# A nanobody against ribosomal RNA large subunit methyltransferase H

The starting design was a 112-residue nanobody set against a bacterial enzyme, ribosomal RNA large subunit methyltransferase H. All structures here were computed, and each effect on binding was predicted from them rather than measured.

Target: MKIKIISVGKAKNKHIIHMSNDYKNRIKHYTKLEEVVLKSGTNQFENEKILAHLKNDTGLVFALSEDGLSFGSNDFAKMISRVTDQISFIIGGPEGIGSEVKENCNQVIALSSMTFTHEMAQLFLLEQIYRAFTILQNKKYHK

Starting design: EVQLVESGGGLVQAGGSLRLSCVASGITFEDHAMAWYRQPPGNERDWVATIFDTRTRYADSVKGRFTVSRDNAKNTLYLQMNSLEPEDTATYYCWDFFSGIWGQGTLVTVSS

Residues are numbered sequentially along each chain, not by an antibody scheme. The binder's three recognition loops met over target Leu60, through Ala33 in CDR1, Phe52 in CDR2 and Phe97 in CDR3. Binder Arg55 and Arg57 hydrogen-bonded to the target's backbone, while binder Phe98 lay against target Arg82 and Val83. From the framework, Trp47 rested on target Thr58, and Asp60 formed a salt bridge with target Lys55.

Each design was compared with the reference, the best design up to that point.

## Aspartate in place of Thr28

Binder Thr28, in CDR1, had no lasting contact with the target. With aspartate there, predicted affinity rose, and the design became the reference. Aspartate made no steady contact either, so the contacts did not explain the gain.

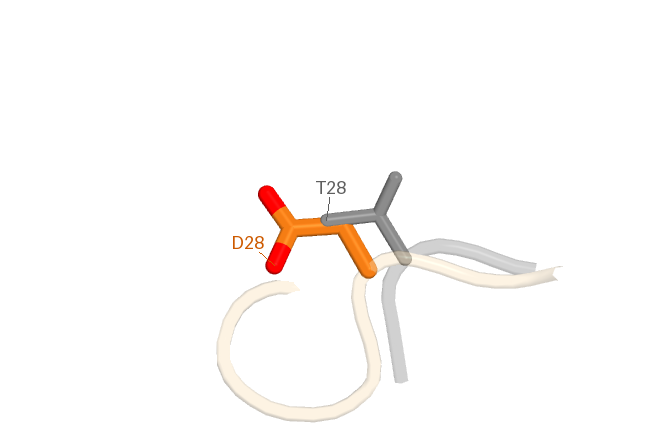
Aspartate (orange) in place of Thr28 (gray), with no target residue, blue in other close-ups, near enough to draw. In every panel, a dashed line is a polar contact in that particular model; the description keeps to bonds found in a majority of the models.

## Glutamate in place of Asp31, tyrosine in place of Phe98

In the reference, the backbone of binder Asp31 hydrogen-bonded to target Arg82, and binder Phe98 lay against target Leu60, Arg82 and Val83. Glutamate and tyrosine at these positions made a far poorer predicted binder, with no reliable pose. Burying tyrosine's hydroxyl may have been costly, but the two edits could not be separated.

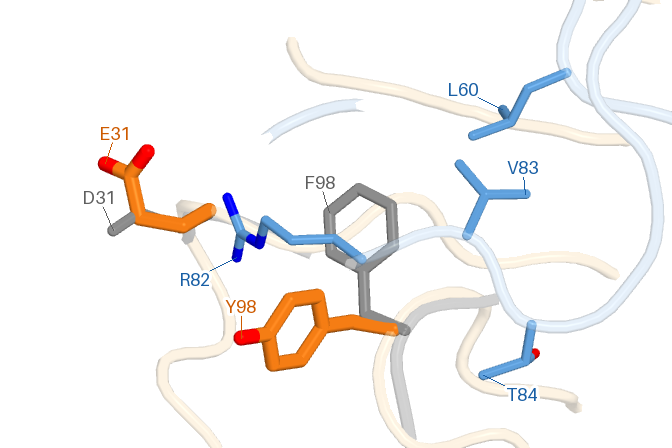
Glutamate in place of Asp31 and tyrosine in place of Phe98, overlaid on the reference pose beside target Leu60, Arg82 and Val83.

## Asparagine in place of Ser99

Binder Ser99, in CDR3, only grazed target Thr84. Predicted binding was weaker with asparagine. The light touch remained, but neighbouring binder Phe98 lost contact with target Leu60, suggesting that the larger residue had shifted the loop.

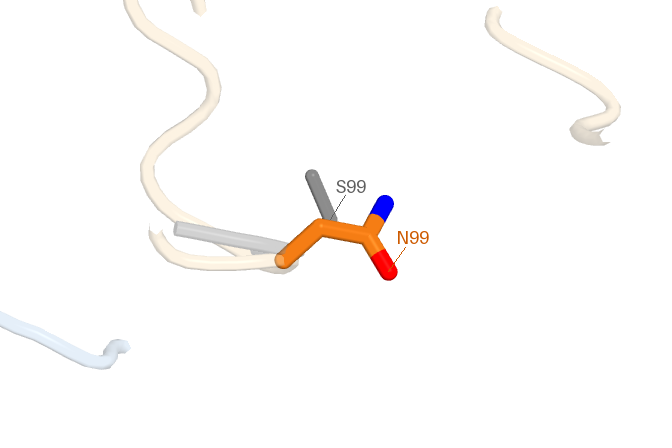
Asparagine in place of Ser99, with no target residue close enough to draw.

## Leucine in place of Phe98

Leucine kept binder position 98 hydrophobic but removed the ring that met target Leu60, Arg82 and Val83. Predicted affinity fell sharply, and the nanobody could not be placed with confidence. A branched side chain probably could not reproduce the ring's broad, flat contact.

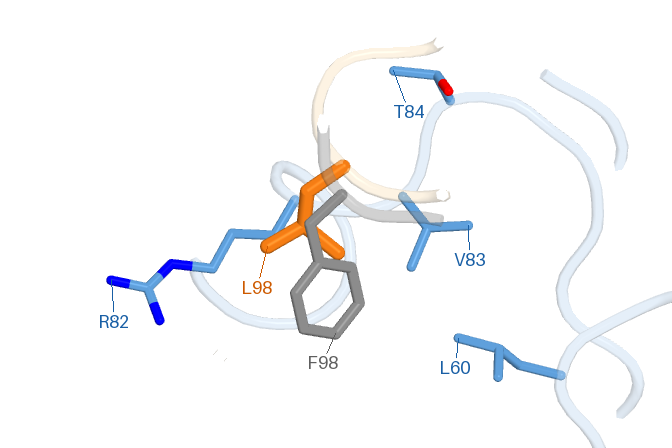
Leucine in place of Phe98, near target Leu60, Arg82, Val83 and Thr84.

## Isoleucine in place of Phe29

Binder Phe29, in CDR1, had no steady partner on the target. Isoleucine left predicted binding about the same and was not kept. It too made no lasting contact, which likely explained the tolerance.

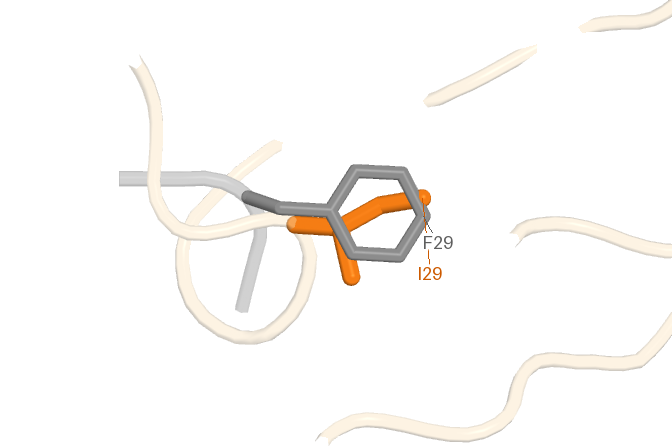
Isoleucine in place of Phe29, with no target residue within drawing range.

## Lysine in place of Arg55

Binder Arg55 hydrogen-bonded to the backbone of target Lys102 and lay along target Cys105 and Asn106. With lysine, predicted affinity hardly changed, and the reference stood. Only the Asn106 contact survived, so the hydrogen bond seemed dispensable, at least while a long, positive side chain remained.

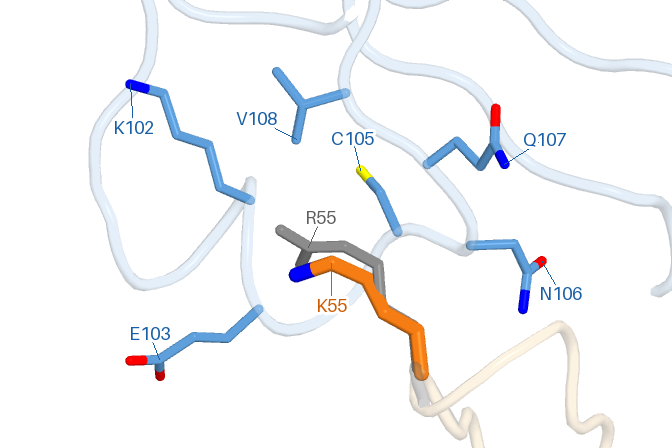
Lysine in place of Arg55, near target Lys102, Cys105 and Asn106.

## Serine in place of Trp95

Binder Trp95, at the start of CDR3, brushed target Thr84 and Asp85. The serine design was less likely to bind, by the model. Serine made no steady contact, although the backbone of binder Gly100 gained a hydrogen bond to target Thr84. The large indole may have supported the loop's shape.

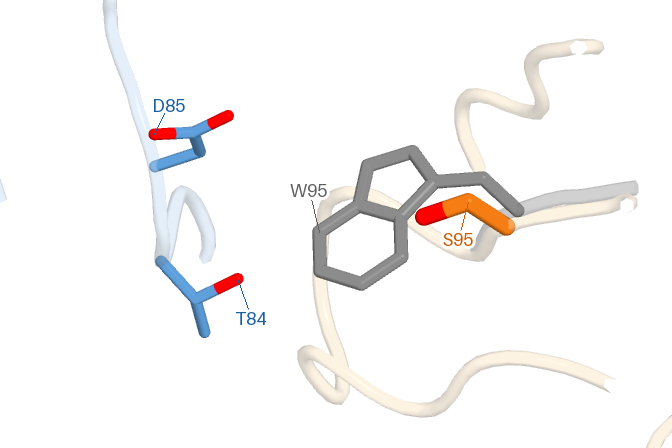
Serine in place of Trp95, beside target Thr84 and Asp85.

## Phenylalanine in place of Ser99

This edit put an aromatic ring where binder Ser99 had skimmed target Thr84. Predicted binding was much weaker, and no dependable pose emerged. Together with the asparagine result, this suggested little room for anything larger than serine.

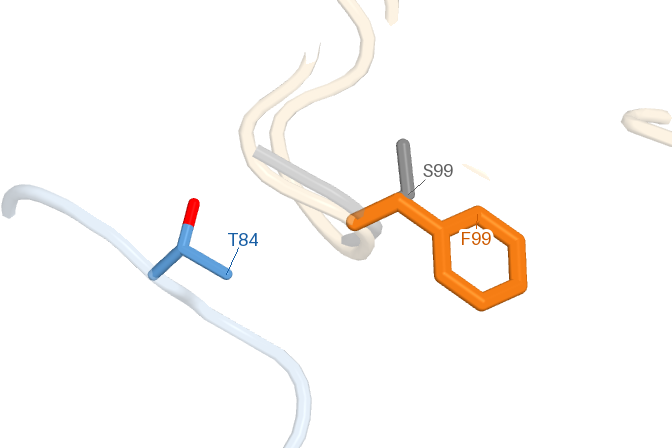
Phenylalanine in place of Ser99, overlaid on the reference pose beside target Thr84.

## Serine in place of Thr50, tyrosine in place of Phe98

Binder Thr50, in CDR2, lightly touched target Leu60 and Asn106, while binder Phe98 covered target Leu60, Arg82 and Val83. Serine and tyrosine together were expected to hurt greatly, and the pose was uncertain. Both designs containing Tyr98 had now fared badly, which cast suspicion on its hydroxyl, although that edit was never tested alone.

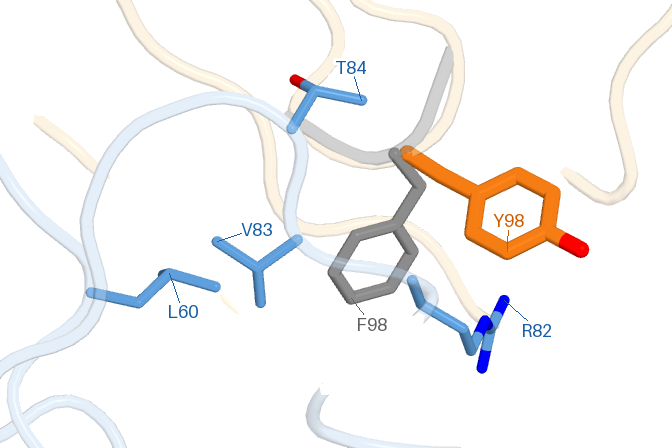
Tyrosine in place of Phe98, overlaid on the reference pose near target Leu60, Arg82 and Val83.

## Serine in place of Thr56

Binder Thr56, in CDR2, made glancing contact with target Glu103. Serine gave about as good a predicted binder and was not carried forward. The same faint contact persisted, so threonine's methyl group apparently contributed little.

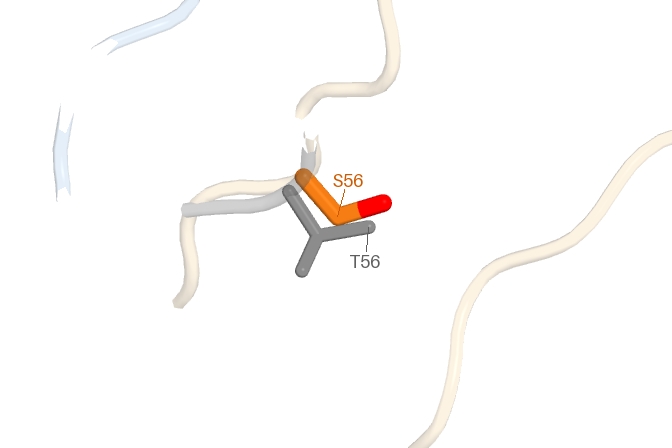
Serine in place of Thr56, with no target residue near enough to show.

## Phenylalanine in place of Arg57

Binder Arg57 hydrogen-bonded to the backbone of target Leu54, Asp57, Gly59 and Asn104, and pressed against target Val61 and Asn104 through Asn106. With phenylalanine, predicted affinity fell steeply. No convincing pose remained, plausibly because a phenyl ring cannot donate the hydrogen bonds that arginine's guanidinium group offers to backbone carbonyls.

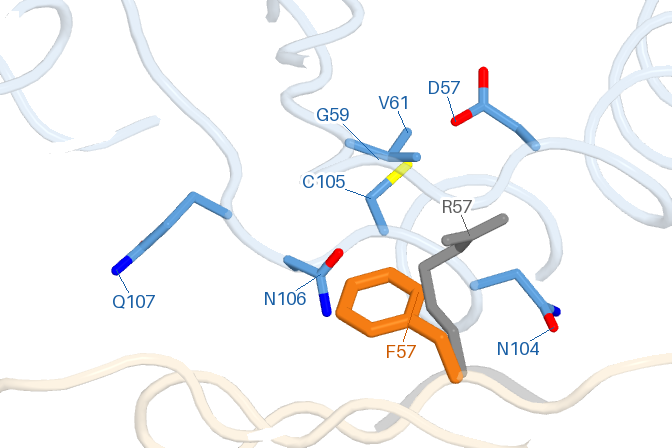
Phenylalanine in place of Arg57, overlaid on the reference pose among target Asp57, Gly59, Val61 and Asn104.

## Glutamine in place of Asp96

Binder Asp96, in CDR3, only just reached target Thr84. Glutamine made the design far less likely to bind, by the model, and left its placement unresolved. So slight a contact did not explain the loss; aspartate's charge or short reach may have helped organize the loop.

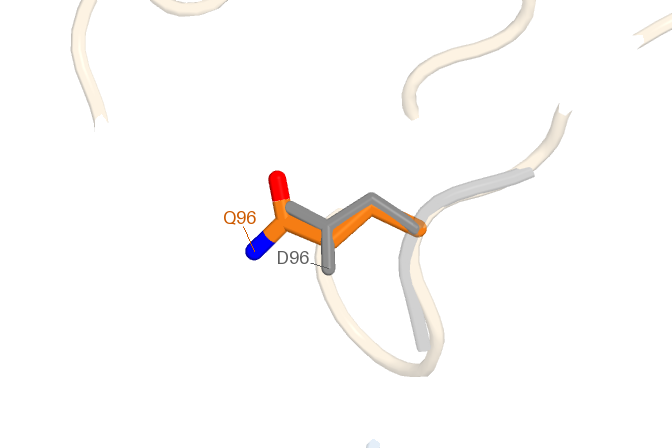
Glutamine in place of Asp96, overlaid on the reference pose with no target residue close enough to draw.

## Serine in place of Thr50, histidine in place of Phe52

Binder Phe52 sat against target Leu60, Phe62, Asn106 and Gln107, with binder Thr50 grazing the same Leu60 and Asn106. Predicted binding was far weaker with serine and histidine, and no trustworthy pose was found. A smaller, polar ring may have suited this partly hydrophobic patch poorly. However, Ser50 had appeared only in designs that fared badly, so it could also have been responsible.

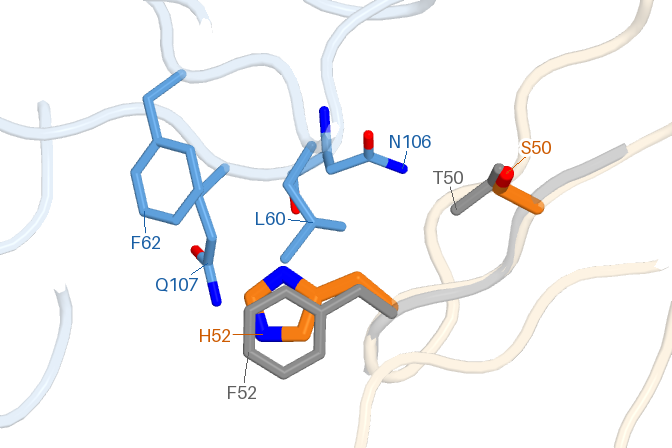
Serine in place of Thr50 and histidine in place of Phe52, overlaid on the reference pose near target Leu60, Phe62, Asn106 and Gln107.

## Alanine in place of Phe97

The ring of binder Phe97 rested on target Gly59 and Leu60, while its backbone hydrogen-bonded to target Thr84. Alanine gave a better predicted binder, which became the reference. The backbone bonds survived, but the ring's packing vanished, and binder Phe52 also lost contact with target Leu60. Lost contacts did not explain a gain; perhaps the rigid ring had fitted awkwardly.

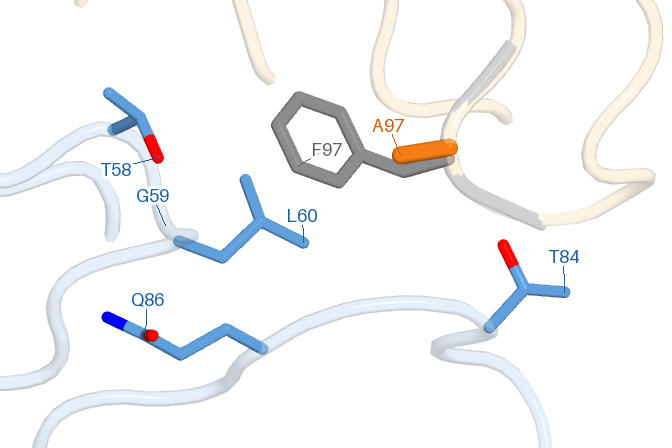
Alanine in place of Phe97, near target Gly59, Leu60 and Thr84.

## Tryptophan in place of Phe52, serine in place of Ala97

Binder Phe52 now met target Phe62 and Asn106, and binder Ala97 held target Thr84 through backbone hydrogen bonds. With tryptophan and serine, predicted affinity fell. Ser97 kept those bonds, while Trp52 touched target Leu60, Phe62 and Gln107. Elsewhere, binder Asp60 lost its salt bridge to target Lys55, and binder Phe98 left target Leu60. The bulkier ring may have displaced the nanobody, but neither edit was isolated.

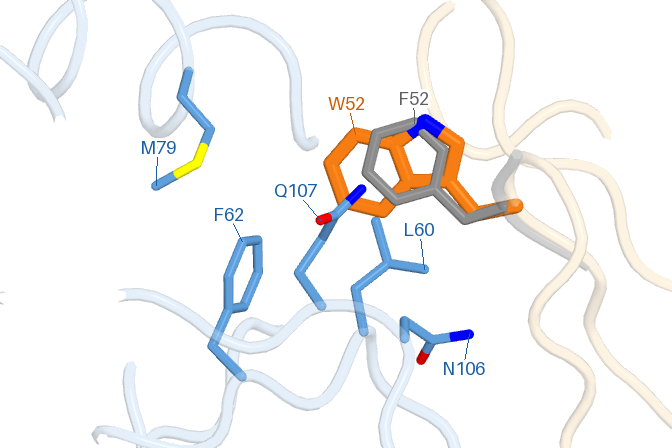
Tryptophan in place of Phe52, among target Leu60, Phe62, Met79, Asn106 and Gln107.

## Isoleucine in place of Thr56, arginine in place of Ala97

Binder Thr56 skimmed target Glu103, and binder Ala97 offered only its backbone bonds to target Thr84. With isoleucine and arginine, predicted binding was much stronger, and both edits were kept.

Ile56 still only grazed target Glu103. Arg97 retained a backbone bond to target Thr84, lay across target Gly59 and Leu60, hydrogen-bonded to the backbone of target Thr58 and formed a salt bridge with target Asp85. Binder Thr50 gained a backbone hydrogen bond to target Asn106, while binder Phe98 lost contact with target Val83. Arginine's flexible stem and charged tip seemed well matched to a nonpolar patch bordered by an acid, although the gain belonged to the pair of edits.

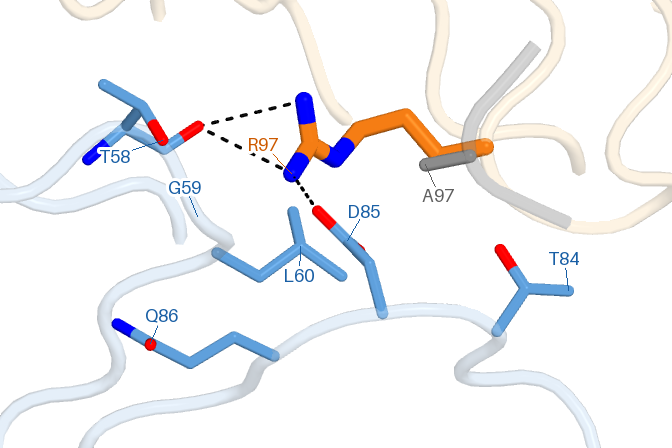
Arginine in place of Ala97, near target Thr58, Gly59, Leu60, Thr84 and Asp85.

## The resulting design and the target's preferences

The best design carried aspartate in place of Thr28, isoleucine in place of Thr56 and arginine in place of Phe97. It was a far better predicted binder than the start, with a confidently modelled interface.

Final design: EVQLVESGGGLVQAGGSLRLSCVASGIDFEDHAMAWYRQPPGNERDWVATIFDTRIRYADSVKGRFTVSRDNAKNTLYLQMNSLEPEDTATYYCWDRFSGIWGQGTLVTVSS

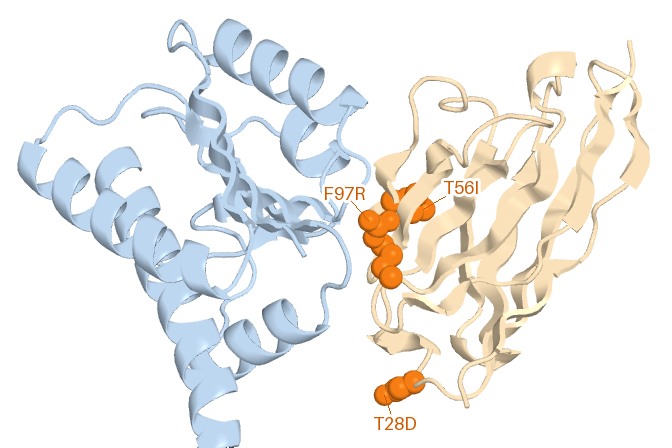
The whole final complex, with the target pale blue, the binder pale orange and the side chains changed from the start as orange spheres.

The predictions favored aromatic packing flanked by arginines. Phenylalanines at binder positions 52 and 98 together covered target Leu60, Phe62 and Met79. Arginine at binder position 57 supplied hydrogen bonds to the target's backbone, and binder Asp60 paired with target Lys55. At binder position 97, alanine was preferred to phenylalanine, and arginine reaching target Asp85 did best, in company with Ile56. Aspartate was favored at binder position 28 for no evident reason, while positions 29, 55 and 56 tolerated the conservative edits tried.

The predictions argued against leucine at binder position 98 and phenylalanine at 57 and, less certainly because the edits were paired, against tyrosine at 98 or other rings at 52. They also favored keeping binder Trp95, Asp96 and the small Ser99, which had little contact with the target when tested but may have held CDR3 in shape.